# Side-chain edits in a nanobody designed against RelE

The target was the addiction module toxin RelE from Coriobacteriia, possibly a single domain of it: MPSVELRIADEFVEALAEVYSEHVLAGIEMALNSLKLFPESGSPRVRQSLIARYGEGLRQLVVSHFVIVYRYRSNTVDALALVYGPTIV

The starting binder was a nanobody of 116 residues: QLQLVESGGGLVQAGGSMRLSCAASGTSYFYMMGWHRQAPGKQRELVAKIAGRRTEYDDSVKGRFTISRDNTKNTVYLQMNSLKVEDTAVYYCAANEILSGFRLYWGQGTQVTVSS

Here is the predicted structure of the unmutated complex.
Amino acid sequence: MPSVELRIADEFVEALAEVYSEHVLAGIEMALNSLKLFPESGSPRVRQSLIARYGEGLRQLVVSHFVIVYRYRSNTVDALALVYGPTIV
Amino acid sequence: QLQLVESGGGLVQAGGSMRLSCAASGTSYFYMMGWHRQAPGKQRELVAKIAGRRTEYDDSVKGRFTISRDNTKNTVYLQMNSLKVEDTAVYYCAANEILSGFRLYWGQGTQVTVSS
């Protein structure tokens, strides 16, 4: 099967740069690598506030207190945002 | 093998300008790229870094230096204006890769010499 393409948005990178825990960073790395193999593994149950901001077709994965917000389509995972979970309303 | 390739160093008069470039030679996702410098007898220190659209600068270079990236996000630049003798150092490009353990990669360094 062809490899899933991973694209990482600027907003995701900006949030990632503020994560200082090596444990959390390792978890985020593992999650991103897992999405290249299992792109539909994230939950499609995404809060309306995130849908309003990032559009339709979202999925999410939880890593510690962070949520990876992504979209999978056309053999491509777009990692759109890394959001601190307690701030999601 | 991933490599960071630096260019643009050399000799410049005080008050002059110089632009440094650093390109990643492989395919990779970098989340943070930047420039550090090491003057003779001193520790290596951060000069500037960029993550996404967010930039940070050492106070000693604010207003004089500008870090930027190209559209592919694989090349970073340091535009250095109003250069001072105190800016003389070896300048190193650095980058953190996302998918290979967040490893920090360093370039070989390029000498910048500012003469009065």

Residues are numbered sequentially along each chain, not by an antibody scheme. Every structure and outcome here was computed, not measured.

The target's site was mostly helical, with L6 and I8 contributed by a strand. It combined nonpolar residues (L6, I8, V13, L16, A17, L25, A26, L32) with acidic ones (D10, E14, E18, E22, E29). In the starting model, the binder's CDR1 loop rested on target L6, I8, L16 and A17, and its CDR2 arginines paired with target E14 and E18. CDR3 lay against several target leucines and E29.

Trial 1. Swapping in M32L/F102I left the nanobody a far stronger predicted binder. Binder M32 had rested on target A17, and binder F102 on target L16, L25 and E29, yet neither replacement made a lasting contact. Elsewhere, binder I98 gained packing against target E29 and L32, binder R103 formed a salt bridge with target E22, and binder K73 lost its bridge to target D10. The more compact side chains may have let CDR3 settle better, though neither edit could be credited alone. Both were carried into the running best.

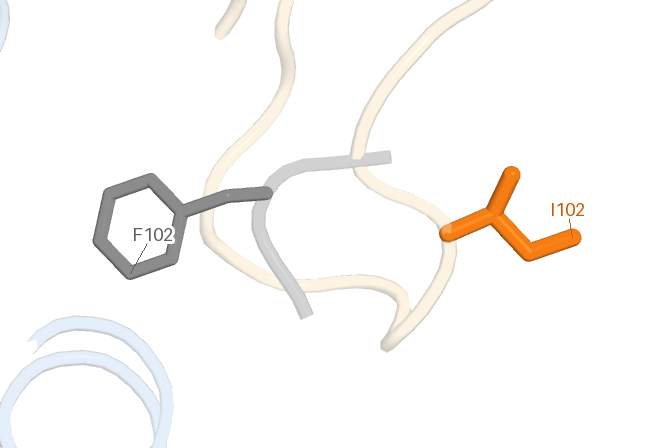
F102I, with the old binder laid onto the new pose, the old side chain gray and the new one orange; target residues, blue in close-ups, were too distant to draw. Here and below, any dashes link polar atoms that lie close in one sampled model; some don't hold up in repeat predictions, and the text doesn't count them.

Trial 2. When the binder took on R54N/R103E, the result was a large loss of predicted binding. Binder R54 had formed a salt bridge with target E18, and binder R103 with target E22 and E29. The variant could not be placed reliably, so its contacts were unknown. Removing one positive charge and reversing another probably suited this acidic surface poorly.

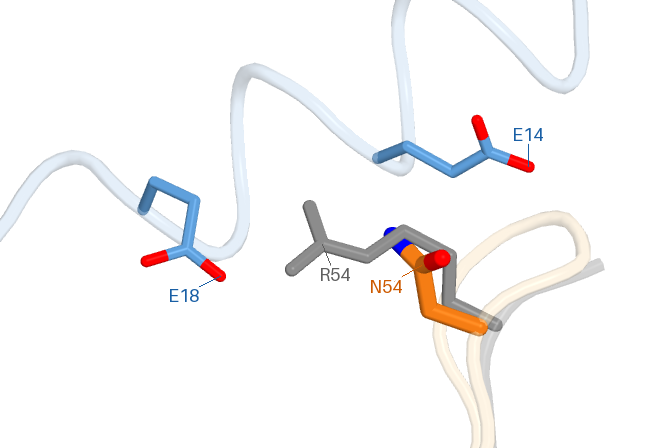
R54N beside target E14 and E18, with the variant laid onto the earlier pose.

Trial 3. Introduced into the running best, G52K/R53Y produced a steep drop in modelled binding. Binder G52 had only grazed target D10, V13 and E14, while binder R53 had held E14 through a salt bridge and a backbone hydrogen bond. No dependable arrangement emerged. Lysine may have been too bulky for the space, and tyrosine could not supply arginine's charge.

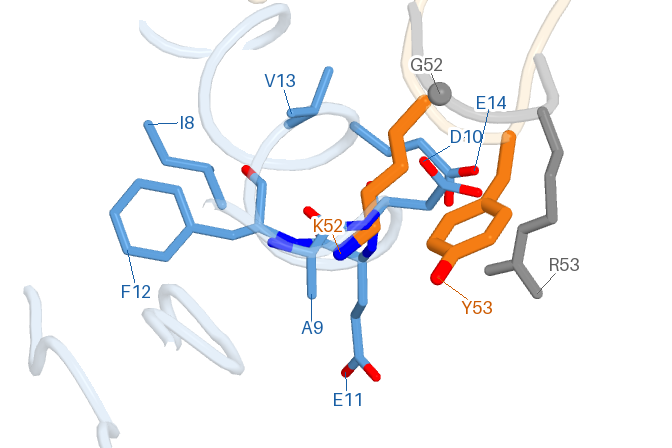
G52K/R53Y overlaid on the earlier pose, along target I8 through E14.

Trial 4. Grafting R54Y/L99S onto the running best greatly loosened its predicted grip. Binder L99 had nestled against target L6 and L32, a nonpolar patch that a small, polar serine would cover poorly. The other edit removed the charge that had paired with target E18. Either could explain the loss, as the variant's position was uncertain.

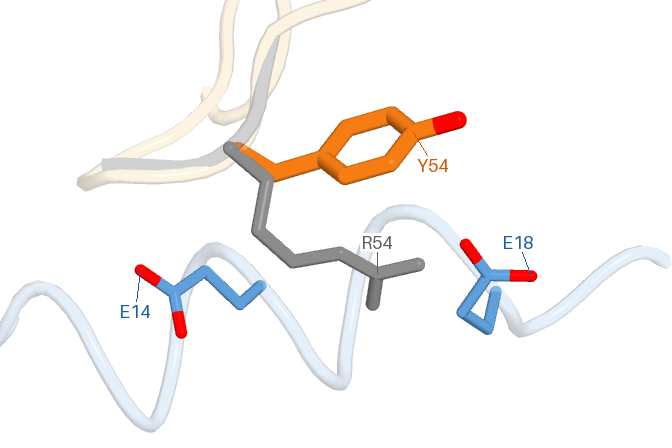
R54Y near target E14 and E18, superimposed on the earlier pose.

Trial 5. Swapping in Y29F/G52S made the nanobody a stronger binder in the model. Without the hydroxyl, binder residue 29 lost its hydrogen bond to the backbone of target L6, and the ring now lay on target I8 and V13. Binder S52 fitted against target D10, V13 and E14, hydrogen bonding to D10 and, through its backbone, to E14. Binder Y31 also reached target L25, and binder A51 met target E14, although some packing was lost elsewhere. A closer fit of CDR1 or CDR2 may have accounted for the gain. Both edits were carried forward.

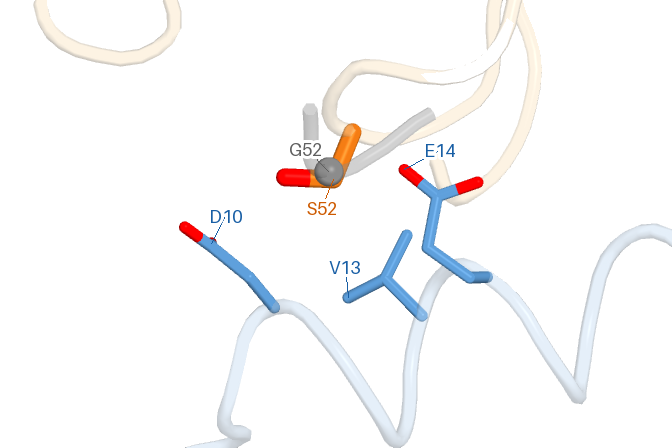
G52S with target D10, V13 and E14.

Trial 6. With R54K/S100N in the binder, the result was a loss of predicted binding. Binder K54 kept the backbone hydrogen bond to target E14, but its salt bridge went to target E18 instead of E14. Binder N100 made the same backbone bond to target E29 as serine had. Packing disappeared between binder L99 and target I8, and between binder I102 and target A26, which may have contributed. The running best stayed unchanged.

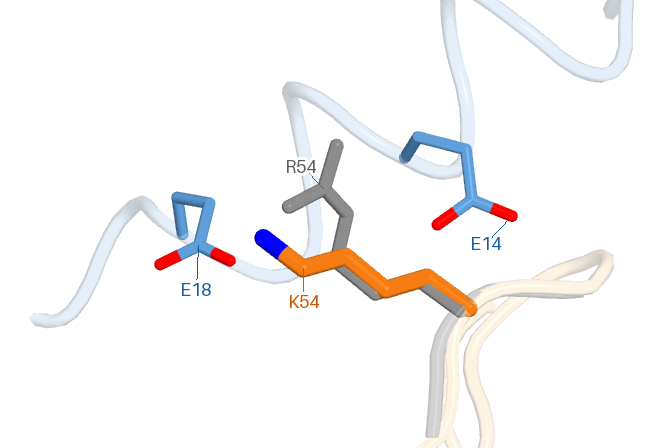
R54K with target E14 and E18.

Trial 7. Placed in the running best, A51Y/G101Q produced a large fall in computed binding. Binder A51 had sat against target E14, and the backbone of binder G101 had hydrogen bonded to target E29. The new complex was too uncertain to interpret, but both edits added bulk where small residues approached the target, so crowding was plausible.

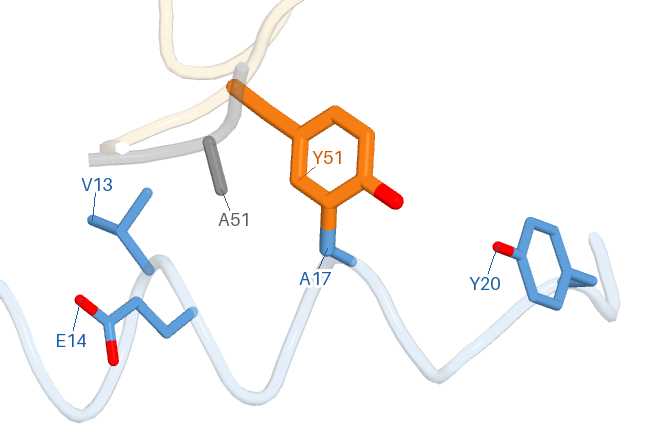
A51Y among target V13, E14, A17 and Y20.

Trial 8. Grafting on Y31F/R53Y sharply weakened the binder's modelled hold. Binder Y31 had covered target L16, A17 and L25, and binder R53 had bonded through its backbone to target E14. In principle the replacements could have kept both interactions, so those contacts did not explain the loss, and no reliable new ones were available. The missing hydroxyl or positive charge may have mattered.

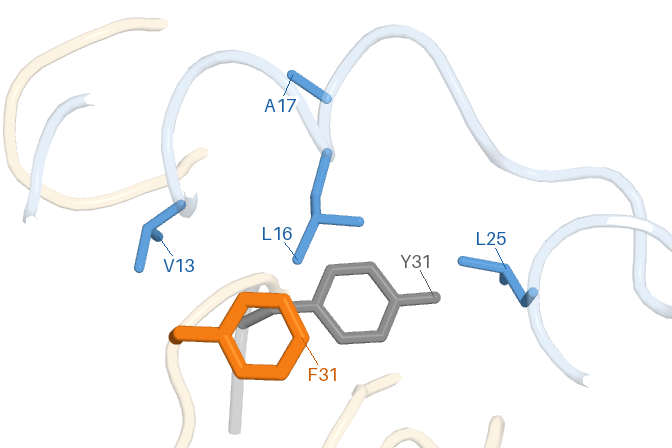
Y31F with target V13, L16, A17 and L25.

Trial 9. Swapping in F29V/Y31F/L99H left a far weaker predicted binder, with no settled position on the target. Binder F29 had lain on target I8 and V13, and binder L99 on target L6, I8 and L32. Valine's shorter reach and histidine's polarity could each have spoiled this nonpolar cluster, and neither could be separated from the loss of binder Y31's hydroxyl.

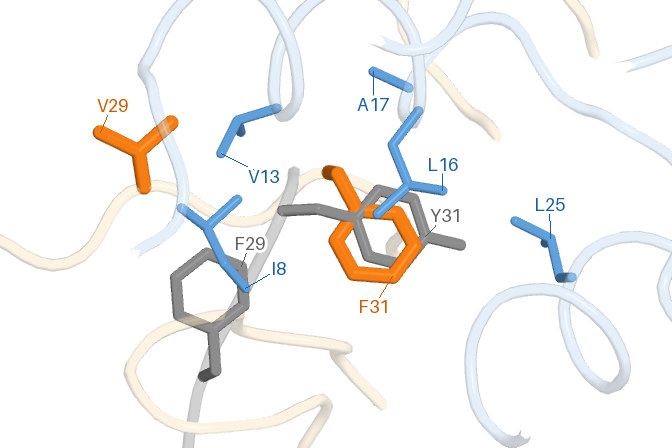
F29V/Y31F with target I8, V13, L16, A17 and L25.

Trial 10. Once the binder took on S52K/R53H, predicted binding fell steeply. Binder S52 had fitted closely against target D10, V13 and E14, and binder R53 had also engaged E14. The model found no convincing placement. As in trial 3, lysine may have lacked room despite the nearby acids, while a mostly neutral histidine gave up arginine's charge.

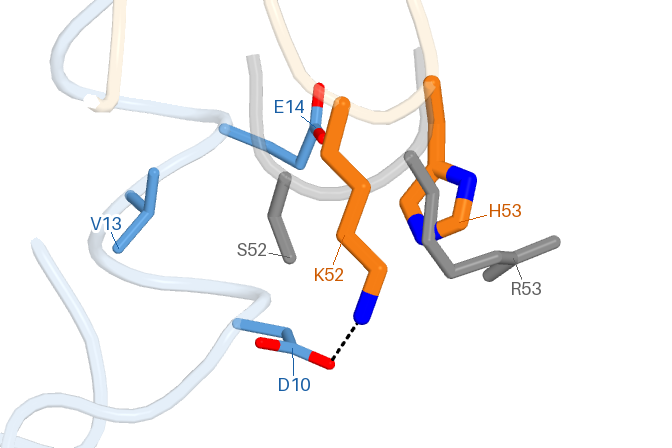
S52K/R53H beside target D10, V13 and E14.

Trial 11. Introduced together, Y31L/L32V/R53S produced a large loss in modelled binding. Binder Y31 had spanned target L16, A17 and L25, binder L32 had merely brushed A17, and binder R53 had bonded to target E14. Losing the broad ring or the charge seemed a likely cause, but there was no trustworthy structure to tell the three edits apart.

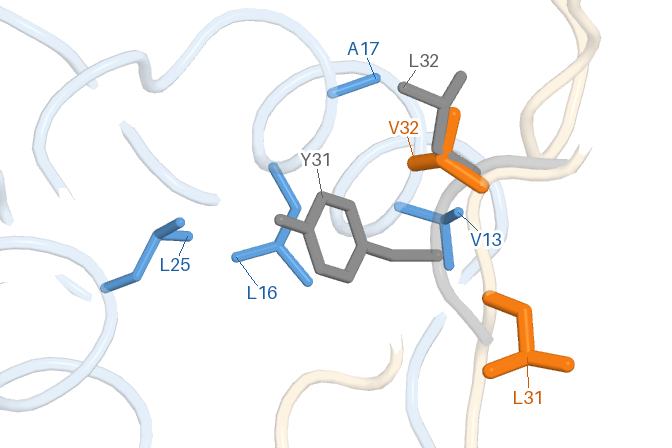
Y31L/L32V laid onto the earlier pose, near target V13, L16, A17 and L25.

Trial 12. Adding A51G/E97Q to the running best greatly loosened its computed grip and left its placement unclear. Binder A51 had touched target E14, whereas binder E97 had made no persistent target contact. These contacts hardly explained so large a loss. Either edit may instead have disturbed the shape of its own loop.

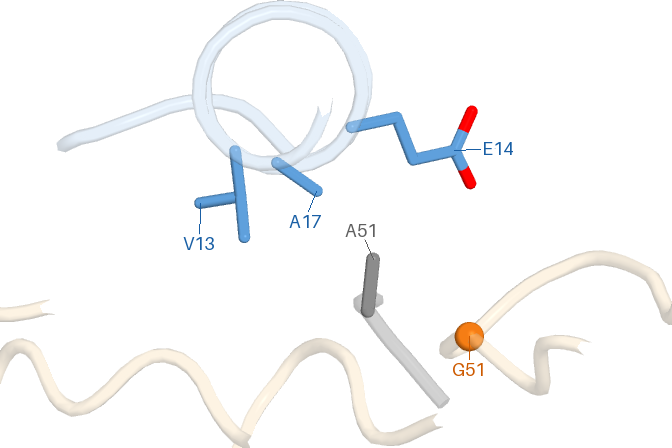
A51G with target V13, E14 and A17.

Trial 13. Swapping in R54K/I102F made the nanobody a much weaker predicted binder. Binder K54 again paired with target E18. Binder I102 had by now been resting on target L25, A26 and E29, whereas phenylalanine lay on target E22 and L25, with a backbone bond to E29. Binder Y31 lost target L25, and binder L99 lost target I8 and its backbone bond to target N33. The ring may have displaced its neighbours, a reading consistent with trial 1, although neither trial isolated it.

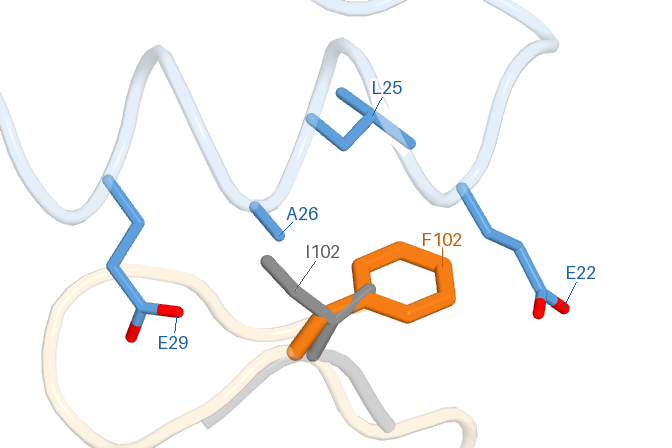
I102F with target E22, L25, A26 and E29.

Trial 14. When the binder took on L32V/L99I, the result was a severe loss of predicted binding. Binder L32 had only skimmed target A17, but binder L99 had contacted target L6, I8 and L32 while its backbone bonded to target E29 and N33. The variant's orientation was unresolved. Both replacements were still nonpolar but branched next to the backbone, suggesting that shape mattered as well as hydrophobicity.

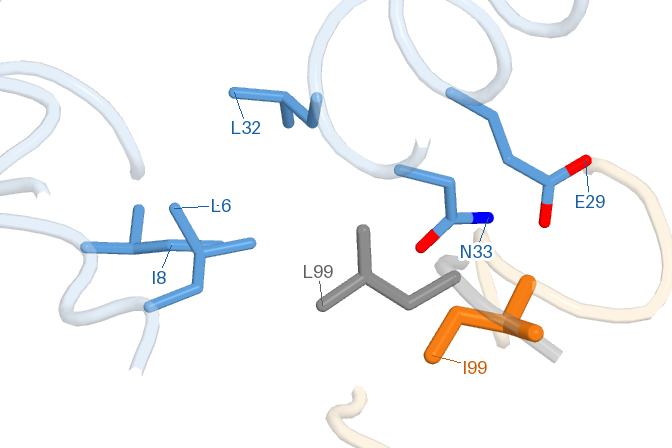
L99I overlaid on the earlier pose, with target L6, I8, E29, L32 and N33.

Trial 15. Brought into the running best, Y31F/I102F produced a large drop in computed binding, and the model could not place the binder confidently. Binder Y31 and I102 had both leaned on target L25, so the edits may have upset that shared patch. Each had appeared in a losing variant before, though never alone.

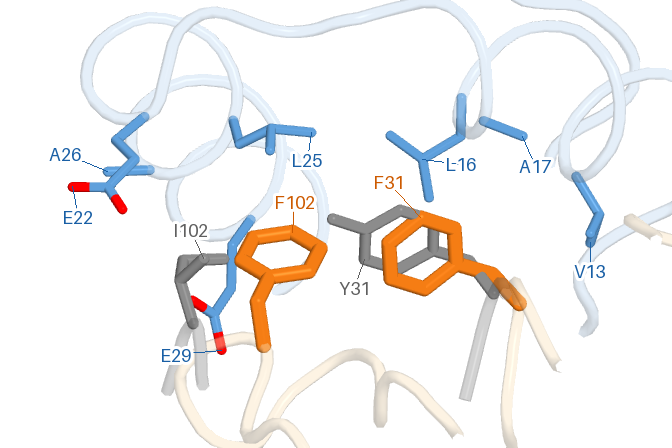
Y31F/I102F with target residues including L16, A17, L25, A26 and E29.

Trial 16. Grafting F29I/L99R onto the running best drastically weakened its predicted hold. Binder F29 and L99 had converged on target I8, flanked by target L6, V13 and L32. No credible complex emerged. Arginine would have brought a charge into this oily patch, and isoleucine probably covered less of it than the ring had.

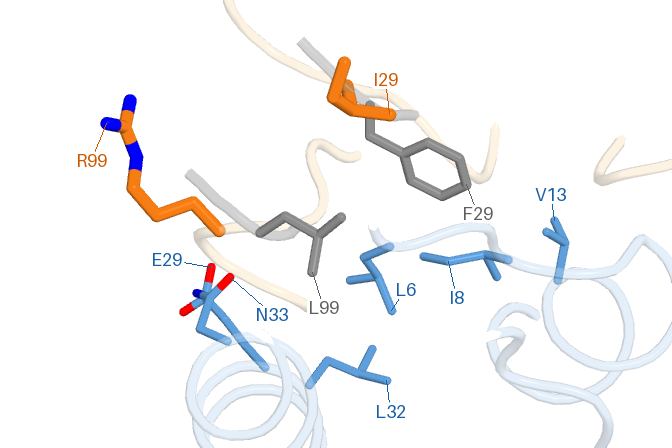
F29I/L99R superimposed on the earlier pose, with target L6, I8, V13, E29, L32 and N33.

Trial 17. Swapping in R54G/I102V left a far weaker binder in the model, with no well-defined position. Glycine removed the side chain that had formed a salt bridge with target E14, and may have made CDR2 more flexible. Valine, one carbon smaller than isoleucine, may have filled less of the space against target L25, A26 and E29.

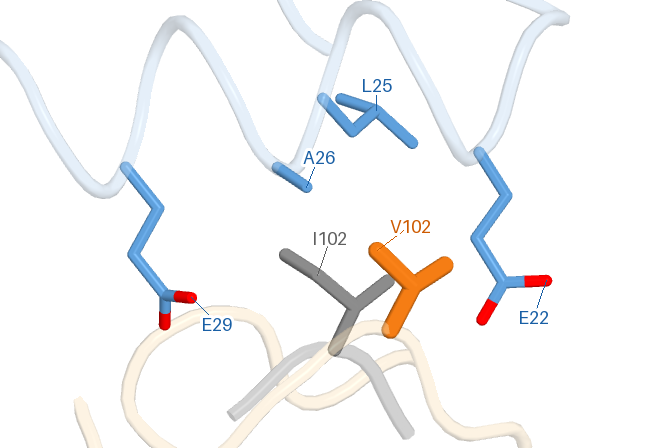
I102V laid onto the earlier pose, near target E22, L25, A26 and E29.

Trial 18. When the binder took on S52G/R54K/S100N, the result was an improvement in predicted binding. Binder G52 gave up serine's hydrogen bonds and only grazed target D10, V13 and E14. Binder K54 lay against target E14 and paired with target E18, while binder N100 kept the backbone bond to target E29. Binder Y31, A51 and L99 each lost some packing, so the contacts did not explain the gain. However, this variant differed from that of trial 6 only by S52G, so glycine was preferred alongside binder K54 and N100, perhaps because it let CDR2 adjust. All three edits were kept.

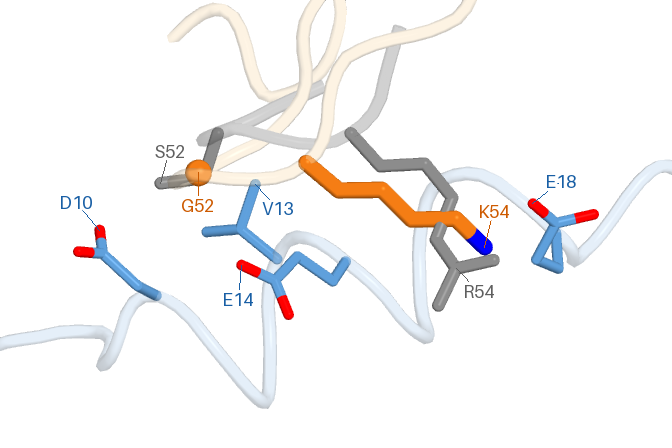
S52G/R54K with target D10, V13, E14 and E18.

The best design overall came from trial 18. It carried Y29F/M32L/R54K/S100N/F102I relative to the start and was predicted to bind far better, with a confidently modelled interface.

Its sequence was: QLQLVESGGGLVQAGGSMRLSCAASGTSFFYLMGWHRQAPGKQRELVAKIAGRKTEYDDSVKGRFTISRDNTKNTVYLQMNSLKVEDTAVYYCAANEILNGIRLYWGQGTQVTVSS

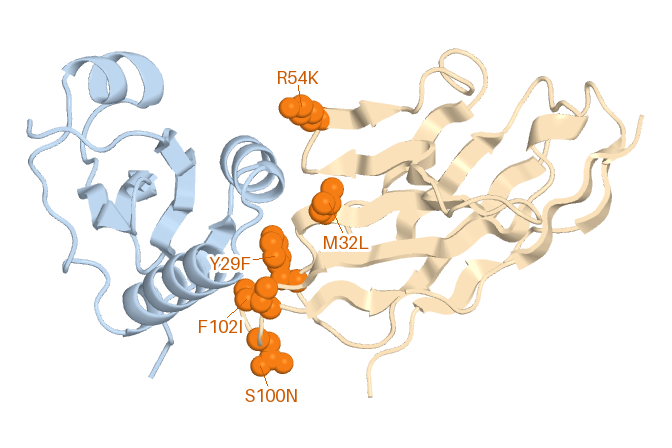
The whole final complex, with the target pale blue, the binder pale orange and the side chains that differ from the start as orange spheres.

Against this target, the predictions favored well-fitted nonpolar side chains bordered by positive charge. In CDR1, they favored aromatic rings, with binder F29 on target I8 and V13 and binder Y31 on target L16 and A17, beside binder L32. In CDR3, they favored aliphatic residues: binder I98 on target L16 and E29, binder L99 on target L6 and L32, and binder I102 on target L25, A26 and E29. The backbone of binder residues 99 to 101 supplied hydrogen bonds to target E29. In CDR2, binder R53 and K54 paired with target D10 and E18, and binder position 52 stayed small, with glycine preferred in the final combination.

The predictions disfavored variants that stripped positive charge from binder positions 53, 54 or 103, put bulky residues at 51, 52 or 101, or removed the ring at 29. The same held for replacing binder Y31, L99 or I102, even conservatively, and for A51G/E97Q. Because edits came in groups, these cautions apply most firmly to the combinations tried.